A methionine flanked by phenylalanines and aspartates lay at the heart of the site on the target, protein GrpE from an Omnitrophica bacterium. All structures and outcomes described here were computed predictions, and none was verified by measurement.

Target sequence: MRKKKEEKPILGPDEVSEDIALLKEKADKCDEYESKYLKVHAEYENTRRRLEKEKNDHMKFANENIIARLFPIMDNFDMAFVSMEKAEDKSAVMEGIKMVQKEFHKVLGDNGVEKISTEGQKFDPNFHEAVMMVETEEYPDGAIMEEVRSGYTLNGRLLRPAQVKIAKNDKG

Starting sequence of the 63-residue minibinder: SEALRELARRFSSIRRQMEEYMRRRREEDDDDDDDEDSEELDQIIAQLADALDQLLELLEAAS

That methionine, M74, belonged to a hydrophobic stretch of the target that included I67, L70, F71, F77 and F81. Helix 1 of the binder ran along this surface and reached the acidic D75, D78 and E85. Helix 2 covered target F104 and met strands bearing Y152, L159 and several arginines. Each mutant was made from, and compared with, the best design at that point, called the parent. All replacements were in the binder.

Mutant 1 combined M18I and I44A. In helix 1, M18 had rested against target I67, L70, F71 and M74, whereas I44 in helix 2 had only grazed I67. Introduced into the parent, the pair produced a loss in predicted binding and was dropped. The complex could not be modelled reliably. A β-branched isoleucine may have fitted less well than the flexible methionine, although the two replacements were not separated.

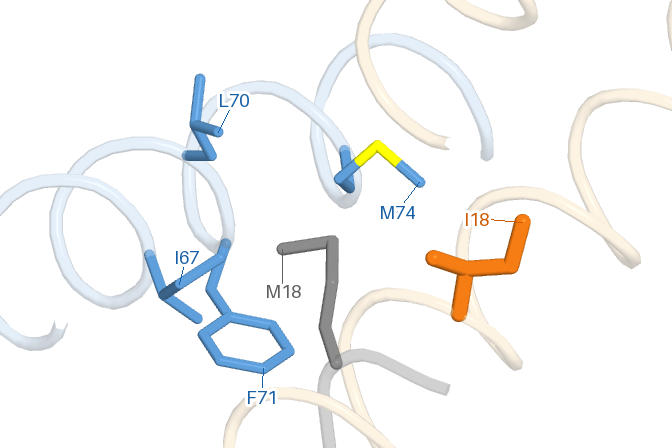
M18I laid onto the parent's pose, with the old side chain in gray, the new one in orange, and target I67, L70, F71 and M74 in blue. Only one of the repeated predictions is pictured each time, with dashes for its possible hydrogen bonds; the text counts only contacts that most of the models share.

Mutant 2 carried R15Y and D50Y. In helix 1, R15 had lain against target M74 and formed salt bridges with D75 and D78; in helix 2, D50 had paired with target R149 and R160. With both tyrosines in place, the binder was predicted to underperform the parent, which was retained. Its placement was uncertain, but removing complementary charge from both helices was a plausible cause.

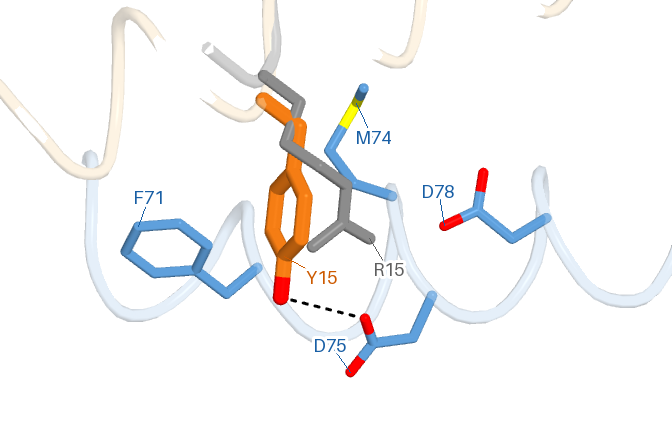
R15Y beside target F71, M74, D75 and D78.

Mutant 3 introduced I45L in helix 2, where the isoleucine had contacted target L159. Modelled target engagement was comparable to that of the parent, and I45 was kept. The leucine made only glancing contact with target I66, L154 and L159, and binder L59 drew away from target M94 and I97. Position 45 seemed to tolerate either shape of aliphatic side chain.

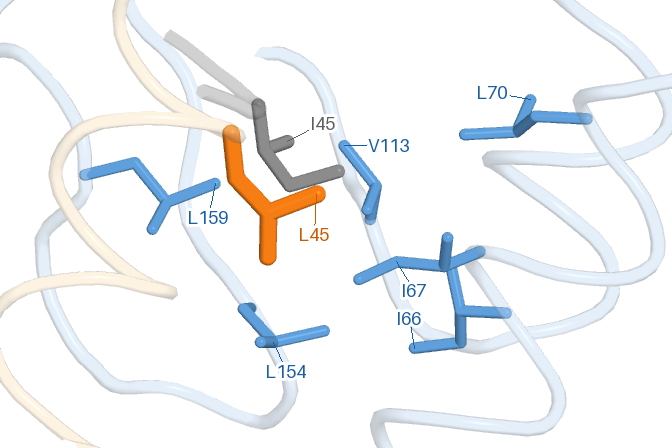
I45L among target I66, I67, L70, V113, L154 and L159.

Mutant 4 carried R15G alone, replacing the arginine that had spanned target M74, D75 and D78. This variant lost predicted affinity and was set aside. No dependable arrangement of the complex emerged. Glycine could supply neither packing nor a partner for the aspartates, and its flexibility may also have loosened helix 1.

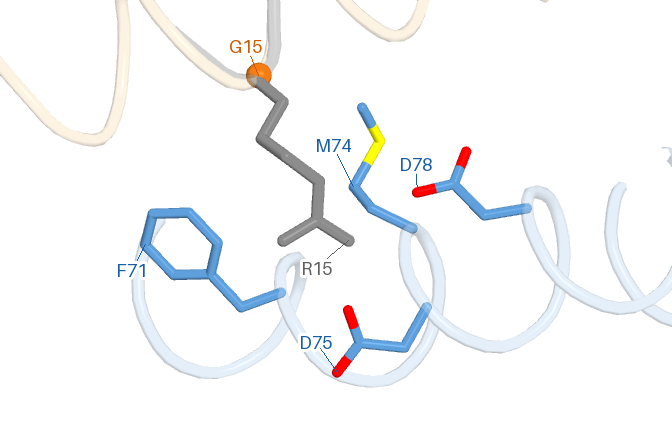
R15G laid onto the parent's pose, with target F71, M74, D75 and D78.

Mutant 5 combined L48P and L59K in helix 2. L48 had touched target L70 and F104, and L59 had touched target M94, I97 and K98. The replacements produced a loss in computed binding and were not carried forward. The model could not place this binder with confidence. Proline, lacking a backbone amide hydrogen, probably disturbed the helix, while lysine would have brought positive charge close to K98; either could have been responsible.

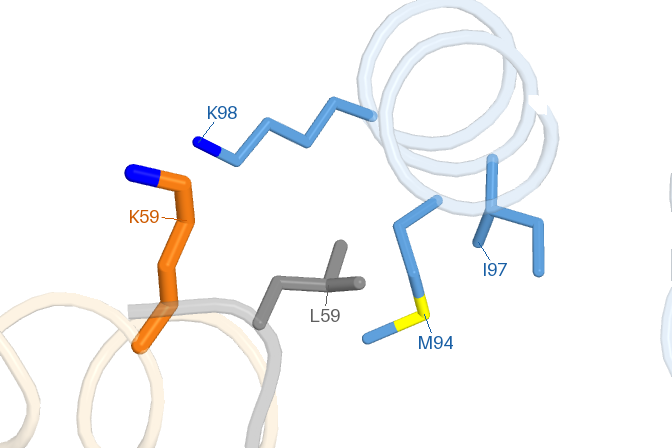
L59K laid onto the parent's pose, with target M94, I97 and K98.

Mutant 6 combined L48F and L56I, also in helix 2. L48 had sat against target L70 and F104, and L56 against target Q101. With these replacements, the binder was predicted to outbind the parent, and it became the new parent. F48 kept the leucine's partners and also reached target I73 and M74, while I56 stayed on Q101. Binder I14 gained contact with M74, although the binder-to-target pairings R5–E85, D53–Y152 and L55–Q101 were lost. The larger ring may have filled the hydrophobic surface more fully, but this mutant could not assign the gain to either replacement.

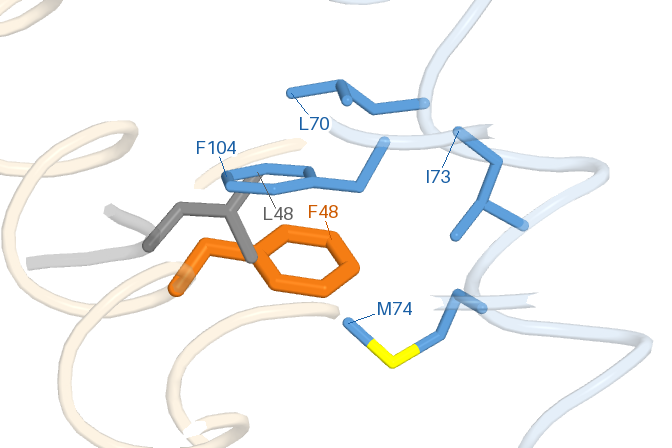
L48F among target L70, I73, M74 and F104.

Mutant 7 carried M18L and A46V. M18 had contacted target I67, L70, F71 and M74, and A46 in helix 2 had just brushed target L159. Predicted engagement was reduced relative to the parent, which stayed unchanged. L18 kept the methionine's partners, and V46 met target Y152, L159 and R160. However, binder F11 and I14 both left M74, and binder D53 exchanged its salt bridge to R160 for a hydrogen bond to target S150. Either replacement may have shifted the helices at the expense of contacts elsewhere.

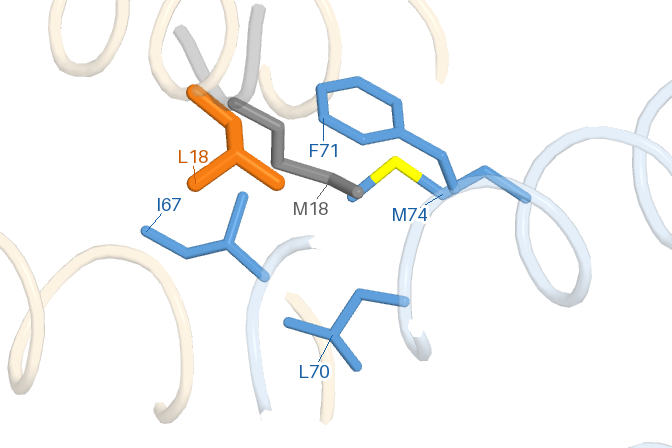
M18L beside target I67, L70, F71 and M74.

Mutant 8 introduced F11Y in helix 1, where the phenylalanine had nestled against target M74 and F77. The variant lost a great deal of predicted affinity and was discarded. It yielded no trustworthy structure of the complex. Since only a hydroxyl had been added, the likeliest explanation was that this nonpolar site offered it too little room or no hydrogen-bond partner.

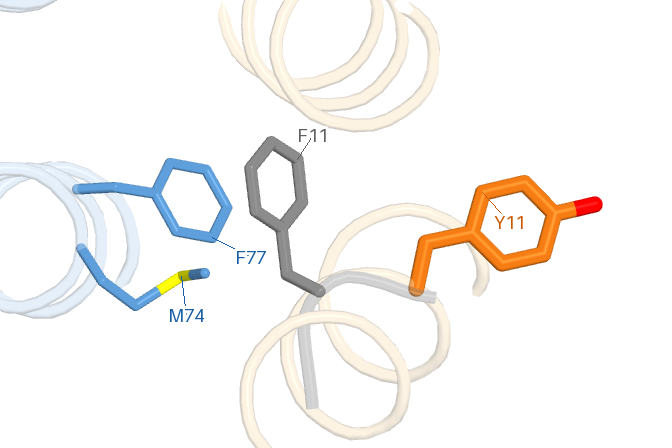
F11Y laid onto the parent's pose, with target M74 and F77.

Mutant 9 paired L41Q with D53N in helix 2. L41 had lain on target N63 and I67, and D53 had formed salt bridges with target R149 and R160. In the parent background, the pair lowered predicted binding and was not kept. Q41 held on to I67 alone, and N53 lost the salt bridges, merely skimming target S150. Weaker charge pairing and reduced hydrophobic packing may both have contributed.

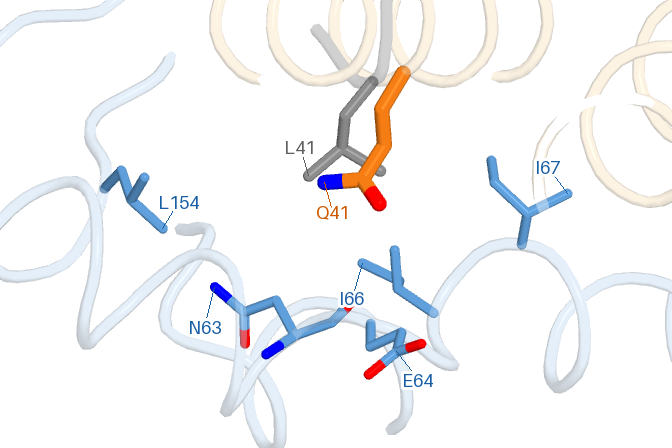
L41Q among target N63, E64, I66, I67 and L154.

Mutant 10 combined F11Y with E60D. F11 had contacted target M74 and F77, whereas E60, near the end of helix 2, had scarcely reached target M94 and K98. With both in place, the binder fell far short of the parent in the prediction and was dropped. Its position on the target was unresolved. Because F11Y alone had caused a large loss, the tyrosine probably sufficed here, and little could be inferred about E60D.

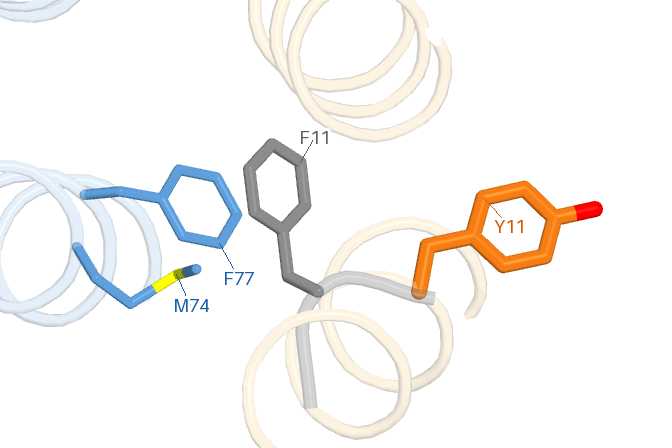
F11Y of the double mutant laid onto the parent's pose, with target M74 and F77.

Mutant 11 altered neighbours in helix 2 through A49G and D50T. A49 had touched target F104, and D50 had bridged to target R149 and R160. Computed engagement was greatly reduced, and the parent was retained. No reliable binding geometry was found. Glycine may have cost both a nonpolar contact and helix stability, while threonine lacked the charge to pair with the arginines; their shares were unknown.

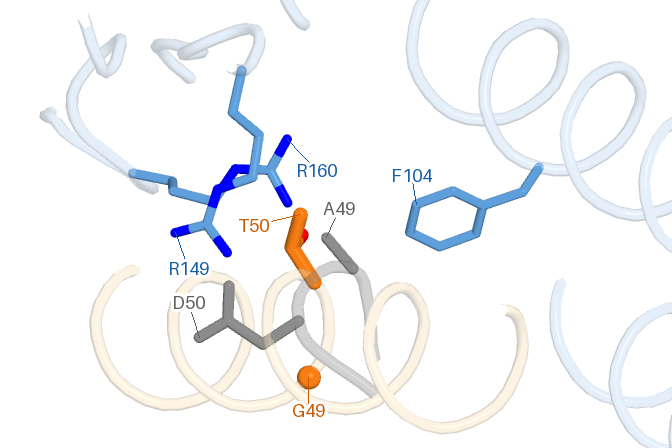
A49G and D50T laid onto the parent's pose, with target F104, R149 and R160.

Mutant 12 carried the reversion F48L, removing the ring that had met target L70, I73, M74 and F104. The variant roughly kept its predicted affinity, and the parent continued with F48. Leucine lost I73 but held the other partners, and binder R15 gained a hydrogen bond to the backbone of M74. An aromatic ring therefore seemed unnecessary at position 48. L56I may have contributed to the gain in mutant 6, although its contacts did not show how.

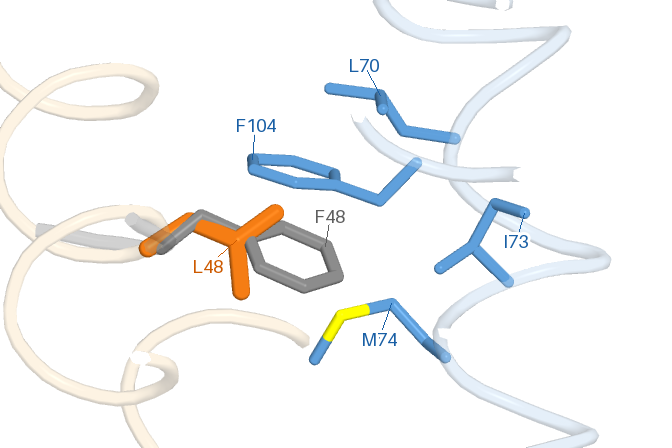
F48L among target L70, I73, M74 and F104.

Mutant 13 introduced L52Q in helix 2, where the leucine had rested on target Q101 and F104. The replacement produced a large gain in predicted binding and was carried forward. Q52 retained both partners and added target F77. Binder D53 gained a hydrogen bond to Q101, and binder I56 reached target I97 and K98, while binder L59 left I97. Glutamine may have suited this border between aromatic and polar residues, with its methylene groups available for packing and its amide compatible with Q101.

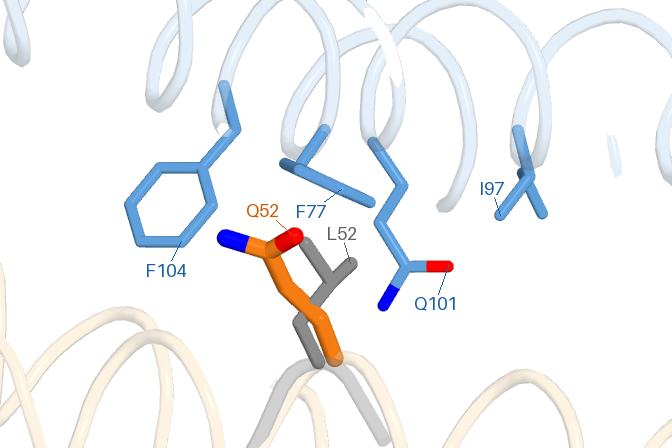
L52Q beside target F77, I97, Q101 and F104.

Mutant 14 combined A8R in helix 1 with A49I in helix 2. The alanines had touched target F81 and F104, respectively. With the longer side chains, the binder was expected to outbind the parent, and it took the parent's place. R8 stayed on F81 and formed a salt bridge with target E85, while I49 extended from F104 to target L108 and Y152. Among other shifts, binder Q52 gained a hydrogen bond to target H105 and binder D50 a salt bridge to target R160, whereas the D53 bond to Q101 was lost. Added charge pairing and fuller hydrophobic coverage were both plausible causes, and neither was tested alone.

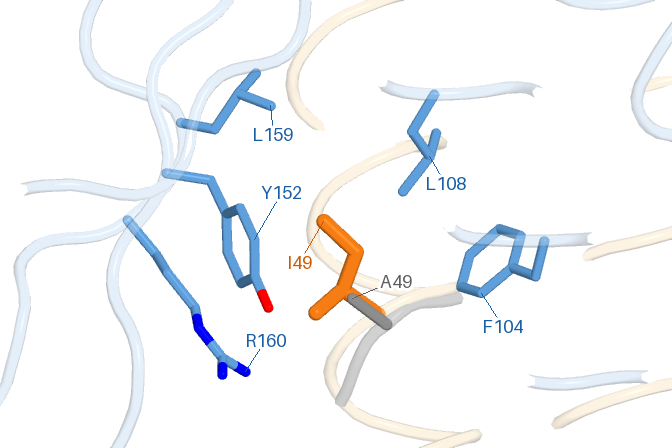
A49I among target F104, L108, Y152, L159 and R160.

Mutant 15 carried Y21F and D29G. Y21 in helix 1 had leaned on target N63 and I67, and D29 in the loop had lightly touched target K60. Predicted engagement was similar to that of the parent, and neither replacement was adopted. F21 kept the same partners, and the G29 backbone formed a hydrogen bond with K60. The ring at position 21 apparently made its contacts without needing the hydroxyl.

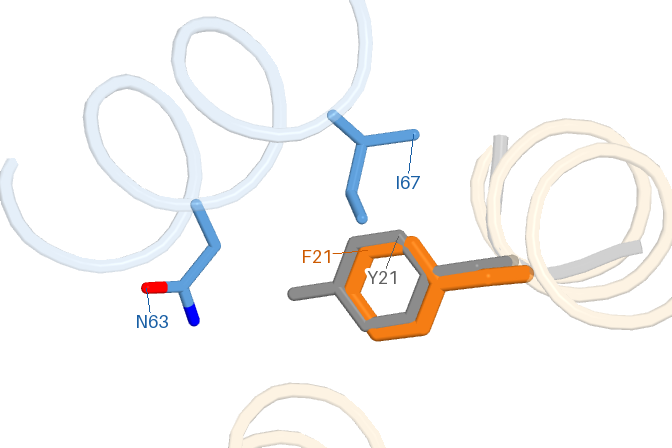
Y21F beside target N63 and I67.

Mutant 16 combined R15H and D34L. R15 had engaged target M74, D75 and D78, and D34 in helix 2 had hydrogen-bonded to target N56. The variant kept about the same computed affinity, so the parent stood. H15 lay against target F71 and M74 and hydrogen-bonded to D78, while L34 contacted target N56, M59 and K60. Binder M18 regained M74 and binder S38 bonded to target N63, though binder R25 approached the like-charged K60. Histidine may have preserved enough packing and polar contact to offset the missing salt bridges, or L34 may have compensated.

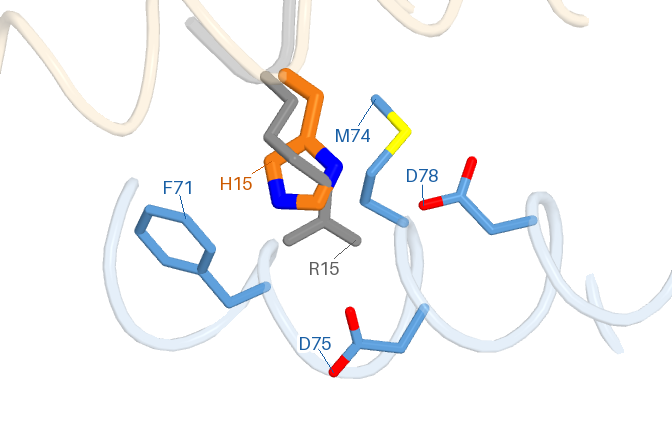
R15H beside target F71, M74, D75 and D78.

The best design overall was mutant 14, which carried A8R, L48F, A49I, L52Q and L56I. It was predicted to bind far better than the starting design, and its interface was modelled with confidence.

Final sequence: SEALRELRRRFSSIRRQMEEYMRRRREEDDDDDDDEDSEELDQIIAQFIDAQDQLIELLEAAS

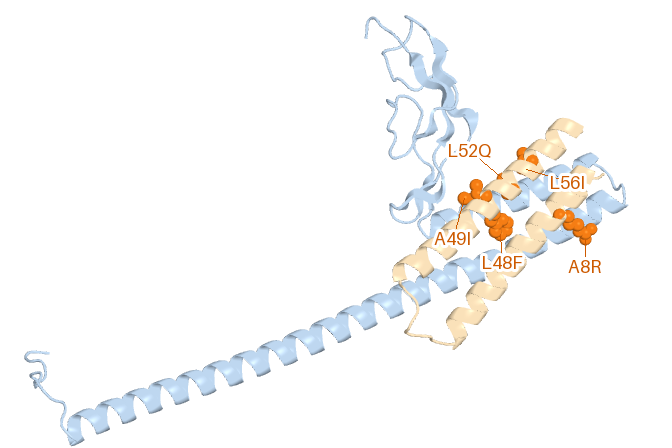
The whole final complex, with the target in pale blue, the binder in pale orange and the side chains that differ from the start as orange spheres.

Taken together, the predictions favored a hydrophobic face on both binder helices, bordered by complementary charges. Helix 1 did best with phenylalanine at position 11 against target M74 and F77, and methionine at 18 against target I67, L70 and F71. Helix 2 held leucine at 41 and isoleucine at 49 and 56, and accepted isoleucine or leucine at 45 and phenylalanine or leucine at 48. The clearest single gain came from glutamine at 52, beside target F77, Q101 and F104. Around this core, binder arginines at 8 and 15 faced the target's acidic residues, and binder aspartates at 42, 50 and 53 faced its arginines. The predictions disfavored tyrosine at 11 and glycine at 15. On the less direct evidence of double mutants, they also argued against proline or glycine within helix 2, branched side chains at 18, and loss of negative charge at 50 or 53.